Designing a minibinder against THEM4

Our target is the acyl-coenzyme A thioesterase THEM4 from Desulfocapsaceae.

Target sequence: MKKEAVIQSPGSHDGCVVCGRNNPFSLGLQFYSTGAEGVEGSFVGGPHLQGYAGILHGGVISAVLDSAMVHCLLQRNIKAVTADLRVRFLHSIPCSSQVTIRAWLTCAVSTLYEVKAEAWVDGRRMAKAQAKFMQSEDVE

Starting binder: NKELLASGGKDLDFTSEEILKRILRALEATHPGELPDETVKSLVTNLFKGGKKHKKVFPYILFQLSFFMDDEDFFDFAQQQ

Backbone model:
Amino acid sequence: MKKEAVIQSPGSHDGCVVCGRNNPFSLGLQFYSTGAEGVEGSFVGGPHLQGYAGILHGGVISAVLDSAMVHCLLQRNIKAVTADLRVRFLHSIPCSSQVTIRAWLTCAVSTLYEVKAEAWVDGRRMAKAQAKFMQSEDVE
Amino acid sequence: NKELLASGGKDLDFTSEEILKRILRALEATHPGELPDETVKSLVTNLFKGGKKHKKVFPYILFQLSFFMDDEDFFDFAQQQ
């Protein structure tokens, strides 16, 4: 079930390489709420995002998964920084694919949050991530 | 380092920032497999009882402790505190 609301990046992320509106190198990715604990977004790649010839760079995939997980916390007004990020690359993603990113909050204890994310192409899970976020007193 | 942690913090004053900093350093120097789960749980319990007011060091200790147990077990236990 999808919500129709658009999750907008907070002002502190205007220069973000994934979602920033004031970064000419940004992917400009937007995330939408899928419920209180989750978000979804998508983007179409291109040769400018390749690592090995024709293959989406693993670092780009990691950045997009991290951004999705951050947005899970942002929609809950939680300001946090990534403290641990683990990514499993299950299948190579052709660099021009349409990629769907899903993320959801799984656990929260005091200042520590666990969030998971997945990247999907044509109904196949291509990568998955798990991260621990530490709540921050300062806005990034 | 390991000796400081071995009692699970039983005799340590978790309201002391200096003690918390020593605990953090000891955790950073300890391999995750070197502490029994019971020791980790005791450290978590004591951390929540006395250490929460130290907002600059508390989050890092909690984060470090999260690596010393299975993630599901850790979050289940810590959420009860």

Every structure and effect described here comes from a computer prediction of the interface, not from measurement.

Design 1. We begin with F48N+L62H+Q79I in the starting binder, our first incumbent, and the combination is predicted to be very harmful. Beforehand, binder F48 rests against target V109 and S110, binder L62 against target L112, and binder Q79 against target V109. Afterward, the binder cannot be placed reliably. Two greasy side chains have become polar, which plausibly suits the target's valine and leucine poorly.

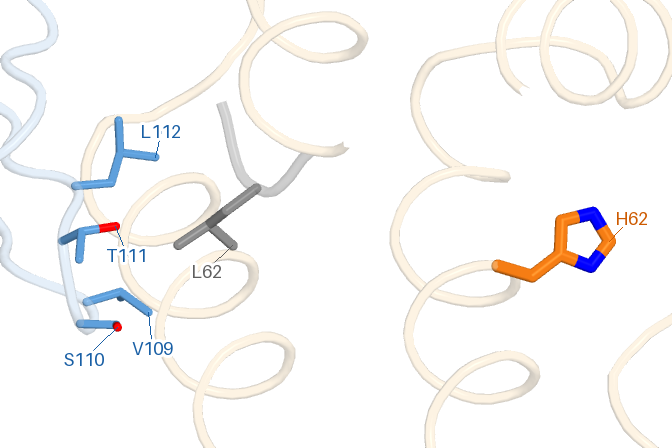
L62H is overlaid on the incumbent's pose, with the old side chain in gray, the new one in orange, and target V109, S110, T111 and L112 in blue. Each close-up shows one of several predicted models, with close polar atoms joined by dashes; the text follows the consensus of the predictions, so the two can differ.

Design 2. Next comes L62F+F67Y+F74S, also predicted to do considerable harm. In the incumbent, binder L62 and, marginally, F74 meet target L112, while binder F67 lies against target D84 and K132. The mutant gives no trustworthy pose, so we can only suspect that enlarging one neighbor of that leucine and making the other small and polar spoils the fit.

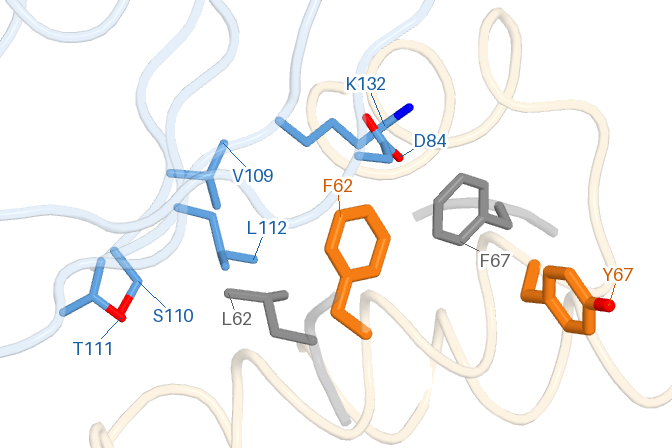
L62F+F67Y is shown with target D84, V109, L112 and K132.

Design 3. K55A+F67Y+F74M is predicted to be strongly harmful. Binder K55, in a loop, has no lasting contact to lose, so suspicion falls on the hydroxyl added near target D84 and K132, or the ring removed near target L112. Without a dependable model of the complex, we cannot choose between them.

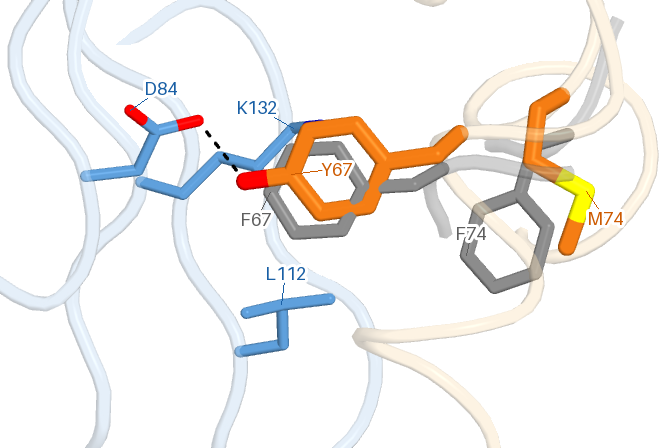
F67Y+F74M appears beside target D84, L112 and K132.

Design 4. With F58Y+F67S+D71L, the predicted effect is harmful. Binder F58 only grazes target S110 and T111, but binder D71 forms salt bridges with target R86 and K132 and a hydrogen bond with target Q130. A leucine side chain can make none of these, and serine cannot fill the space of the binder's F67 ring. Either loss could matter, though the new arrangement is uncertain.

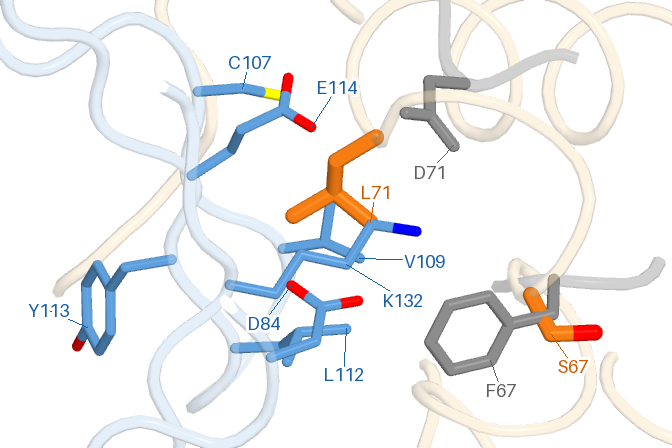
F67S+D71L is drawn with target residues including D84, E114 and K132.

Design 5. Now take L62Q+S66E+A78Y, predicted to be very harmful. Binder S66 sits against target K132 and hydrogen bonds to it, including through the backbone. Glutamate might seem a natural partner for lysine, but it is much longer than serine. The other mutations put a polar group by target L112 and a large ring where binder A78 meets target V109. No convincing pose emerges to separate these effects.

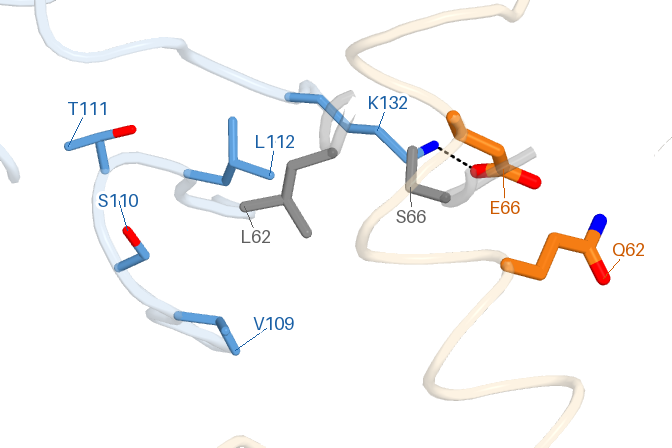
L62Q+S66E is shown near target V109, L112 and K132.

Design 6. F63V+D71S+Q79E is predicted to be helpful. On the binder's fourth helix, F63 spans target A83, D84, L112, K132 and M134, whereas valine keeps only L112. On its fifth helix, D71S gives up the salt bridges but replaces a negative charge close to target E114 with a hydrogen bond to that residue. Binder E79 stays against target V109. Meanwhile, binder P59, F74 and F75 gain contacts with target M134, L112 and A108, respectively. Less bulk and less repulsion may let the helices settle better, although no single mutation can take the credit. We carry all three forward in a new incumbent.

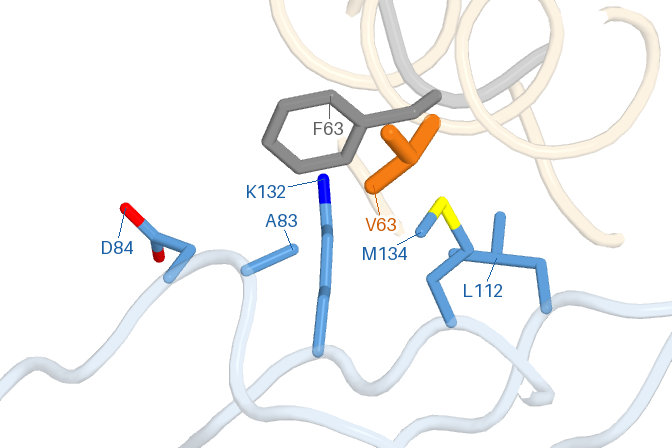
F63V is shown among target A83, D84, L112, K132 and M134.

Design 7. Adding F58Y+Y60R+F68H is also predicted to help. Binder Y58 keeps a ring against target S110, adds a hydrogen bond to it, and reaches target T111. Tyrosine seems well matched to this loop of small, hydroxyl-bearing residues. Binder R60 lies on target M134, as its predecessor did, and binder position 68 has no consistent partner before or after. Elsewhere, binder F67 picks up target A83, while binder F48 lets go of target S110. This becomes the incumbent. Notice that F58Y was also in design 4, so a harmful set does not condemn each member.

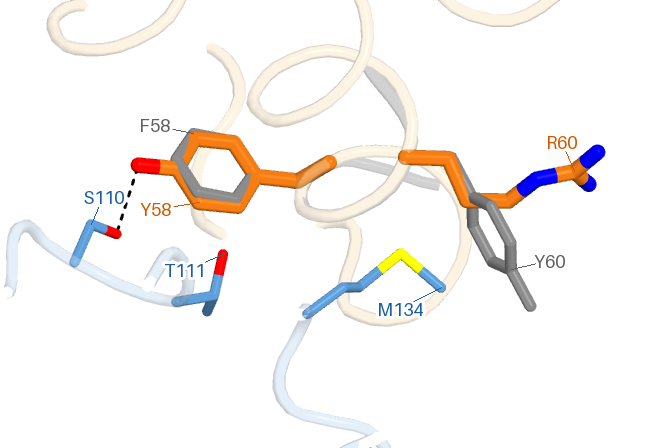
F58Y+Y60R appears with target S110, T111 and M134.

Design 8. For R60H+V63I+F75Y, the prediction is substantial harm. Binder H60 and Y75 keep their predecessors' partners, and binder I63 even adds target M134. The losses are elsewhere: binder S66 no longer nestles against target K132, binder F67 leaves target A83, and binder S71 loses its hydrogen bond to target E114. Perhaps the extra bulk at binder positions 63 and 75 nudges these neighbors out of place.

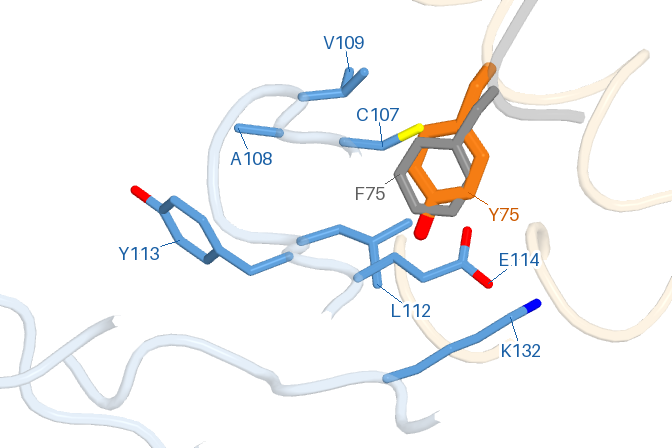
F75Y is drawn against target C107, V109, L112 and E114.

Design 9. S66M+F67D+S71Y is predicted to be highly harmful. The two binder serines that hydrogen bond to target K132 and E114 become bulky, and an aspartate replaces the ring beside target D84. Crowding and charge repulsion are both reasonable guesses, but the mutant's placement is too uncertain to check them.

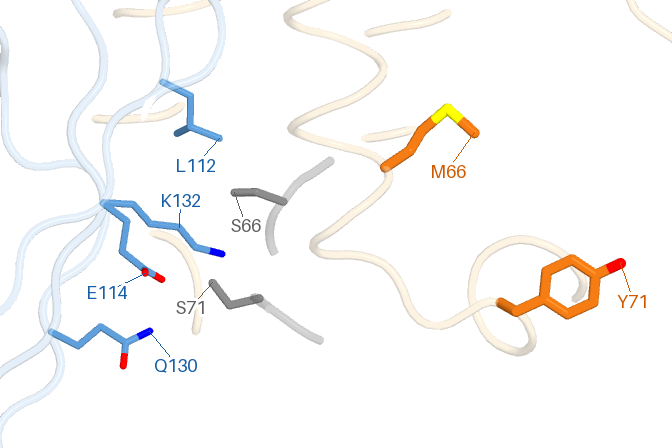
S66M+S71Y is overlaid on the incumbent's pose near target E114, Q130 and K132.

Design 10. Turning to L62N+F74L+F75H, we again get a very harmful prediction. All three original binder residues touch target L112, and binder F75 also covers target C107, V109 and E114. Asparagine and histidine make this cluster more polar, which probably weakens its hold on the target's strands. No reliable pose remains.

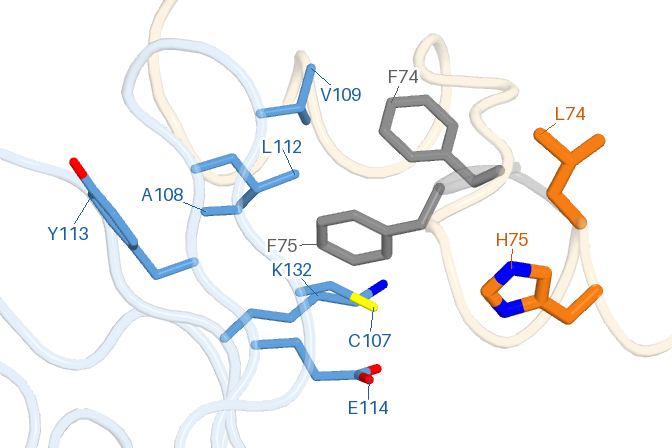
F74L+F75H is superimposed on the incumbent's pose with target C107, V109, L112 and E114.

Design 11. V63I+S66E+F75W is expected to be severely harmful. Each mutation enlarges a binder side chain already in contact: V63 with target A83 and L112, S66 with target K132, and F75 with the strand surface around target V109. There may simply be too little room, though we have no credible complex to inspect.

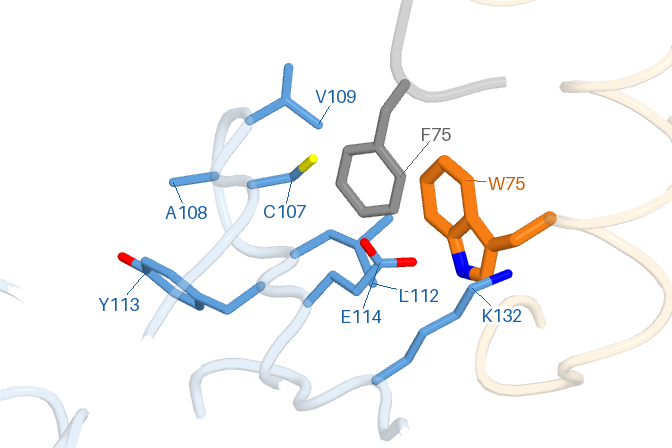
F75W is laid onto the incumbent's pose beside target C107, V109, L112 and E114.

Design 12. S71N+F75Y+A78V is predicted to be very harmful too. The substitutions are chemically modest, but they lengthen the hydrogen bond partner of target E114, add a hydroxyl over a largely nonpolar patch, and put a branched side chain against target V109. The binder no longer settles into a clear position. Both designs containing F75Y fare badly, although neither isolates it.

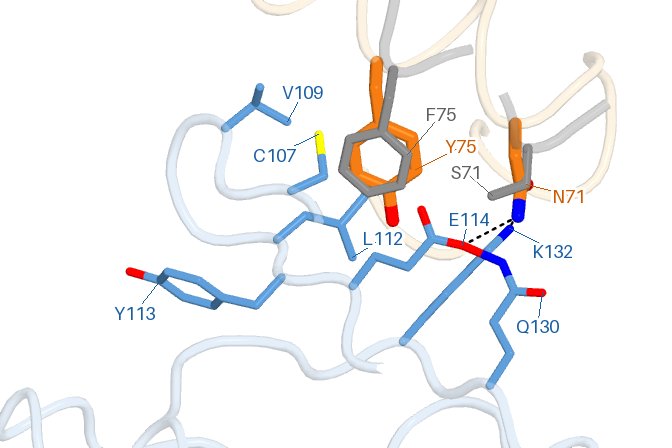
S71N+F75Y is shown with target V109, L112, E114 and K132.

Design 13. For A6E+K56R+V63A, the predicted effect is helpful. Binder K56 scarcely reaches target D138, whereas arginine, with its long reach and broad charged tip, forms a salt bridge between the two loops. Shrinking binder V63 to alanine trades target A83 and L112 for M134. Binder F48 regains target S110, and binder P59 loses target M134. Position 6, on the binder's first helix, has no stable contact either way, so the salt bridge and the smaller side chain are the likelier contributors. All three mutations join the incumbent.

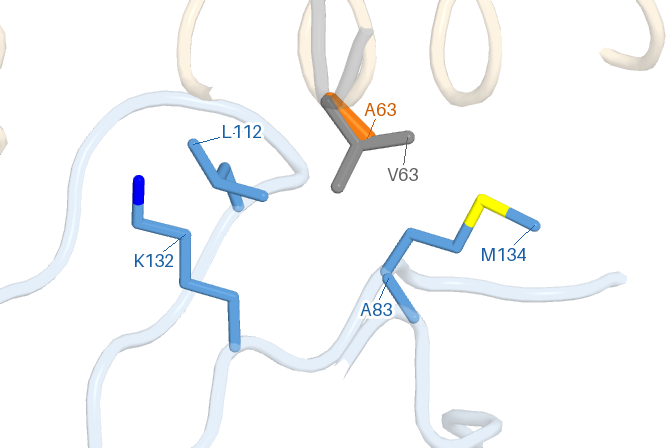
V63A appears among target A83, L112, K132 and M134.

Design 14. Y58L+R60V+E79L is predicted to do serious harm. Leucine cannot supply the hydroxyl that binder Y58 offers target S110, and valine has far less reach than binder R60 toward target M134. Leucine at binder position 79 looks reasonable beside target V109, yet the set yields no dependable pose. Making contacts greasier is apparently not enough.

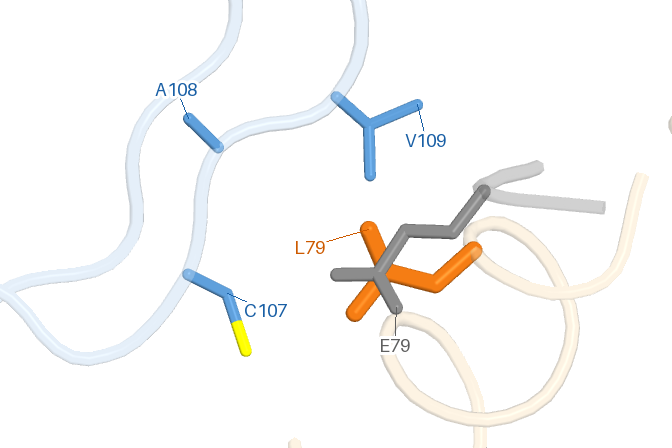
E79L is drawn beside target C107, A108 and V109.

Design 15. With K55R+Y58R+A63L, we see a large predicted harm. Binder position 55 goes from resting on target E137 to brushing target D138, and binder R58 only skims target S110, without the hydrogen bond. Binder L63 spreads over target A83, L112, K132 and M134, but binder L62 loses target L112, binder F48 loses target S110, and binder R56 loses its salt bridge. Gains along the fifth helix, including a salt bridge from binder E72 to target K116, do not compensate. The pattern suggests that the binder has shifted on the surface.

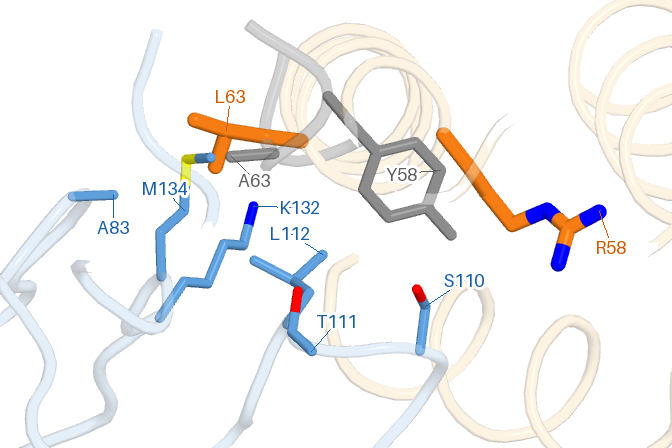
Y58R+A63L is shown with target A83, S110, T111, L112 and M134.

Design 16. F48L+R60I+F75L is predicted to be markedly harmful. Binder F48 and F75 both lie against target V109, and leucine, though still hydrophobic, probably covers less of that region than the rings do. Isoleucine also shortens the side chain facing target M134. The new pose is unresolved, so these remain inferences.

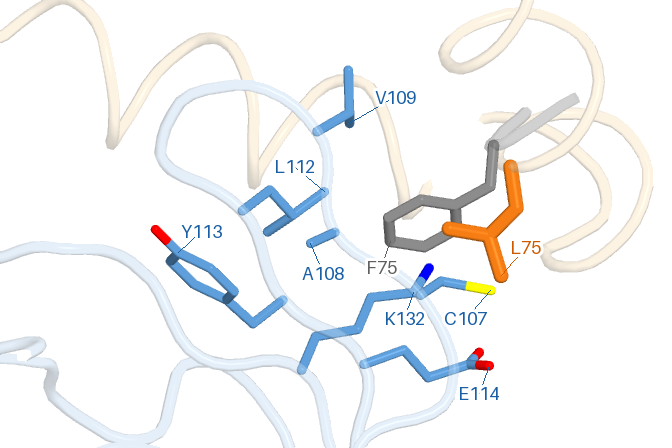
F75L is overlaid on the incumbent's pose with target C107, A108, V109, L112 and E114.

Design 17. Next, F48Q+F67N+S71Y comes out as very harmful in the prediction. Polar amides replace two binder rings, one on target V109 and S110 and the other on target A83, D84 and K132. Tyrosine replaces the small serine facing target E114. Lost packing and added crowding could each explain why no clear complex appears.

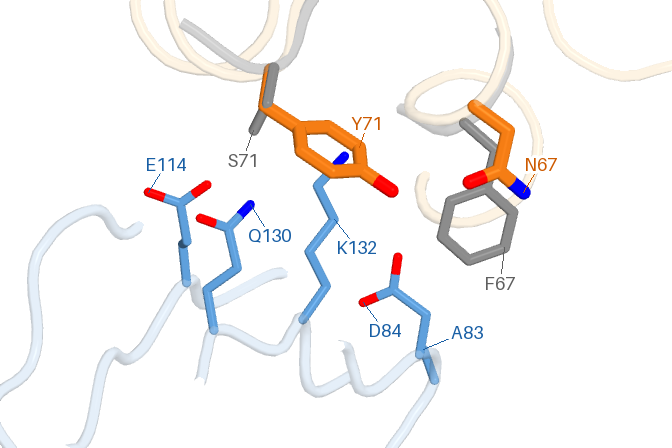
F67N+S71Y is laid onto the incumbent's pose near target A83, D84, E114 and K132.

Design 18. R56K+I61V+A63F is predicted to be harmful. Restoring lysine loses the salt bridge to target D138, while binder position 61 has no regular contact with either side chain. Binder F63 recovers its original broad footprint, but binder F67 loses target A83 and K132, and binder F48 loses target S110. The rings at binder positions 63 and 67 may compete for one patch, though we cannot separate that from the missing salt bridge. The incumbent stands.

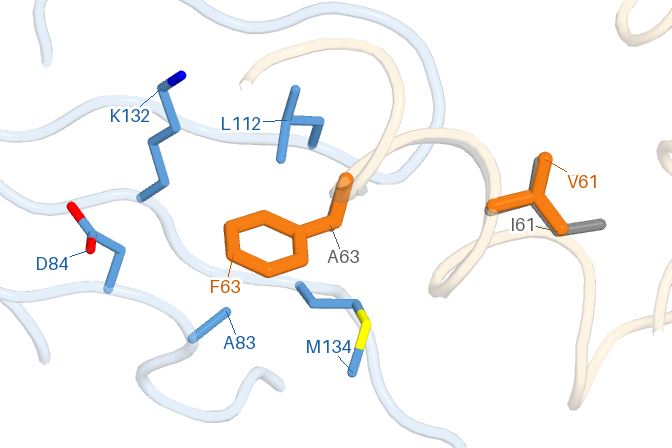
I61V+A63F appears with target A83, D84, L112, K132 and M134.

Our best binder is therefore design 13, which carries A6E+K56R+F58Y+Y60R+V63A+F68H+D71S+Q79E, with position 63 having passed from phenylalanine through valine. It is predicted to be far better than the start, and its interface is modelled with confidence.

Final sequence: NKELLESGGKDLDFTSEEILKRILRALEATHPGELPDETVKSLVTNLFKGGKKHKRVYPRILAQLSFHMDSEDFFDFAEQQ

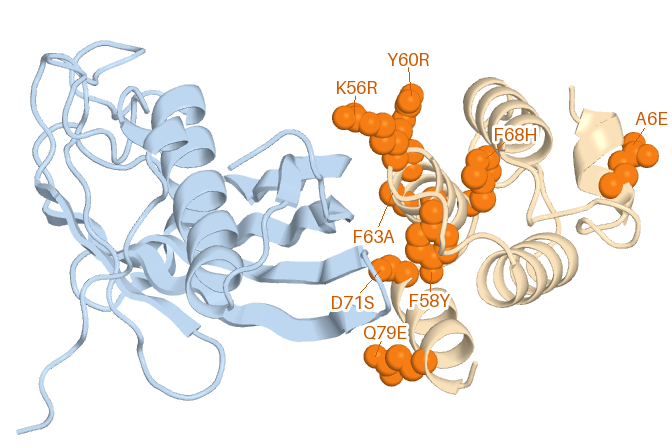
The whole final complex is shown with the target in pale blue, the binder in pale orange, and side chains that differ from the start as orange spheres.

So what does this target want? The predictions favor a hydrophobic cover for target V109 and L112, supplied by binder F48, L62, F74, F75 and the small A78, with binder F67 over target A83, D84 and K132. Around that core they favor specific polar partners: serines at binder positions 66 and 71 for target K132 and E114, tyrosine at binder 58 for target S110, and arginine at binder 56 for target D138. Beside target M134, they favor a long arginine at binder 60 and a small residue at binder 63, where larger side chains touch more of the target but appear in designs whose other contacts suffer.

The mutations always come in groups, so these preferences are inferred. With that caution, the predictions argue against making the hydrophobic cover polar, replacing binder F67 or F75, adding bulk at binder 63, 66, 71 or 78, and placing a negative charge next to target D84 or E114.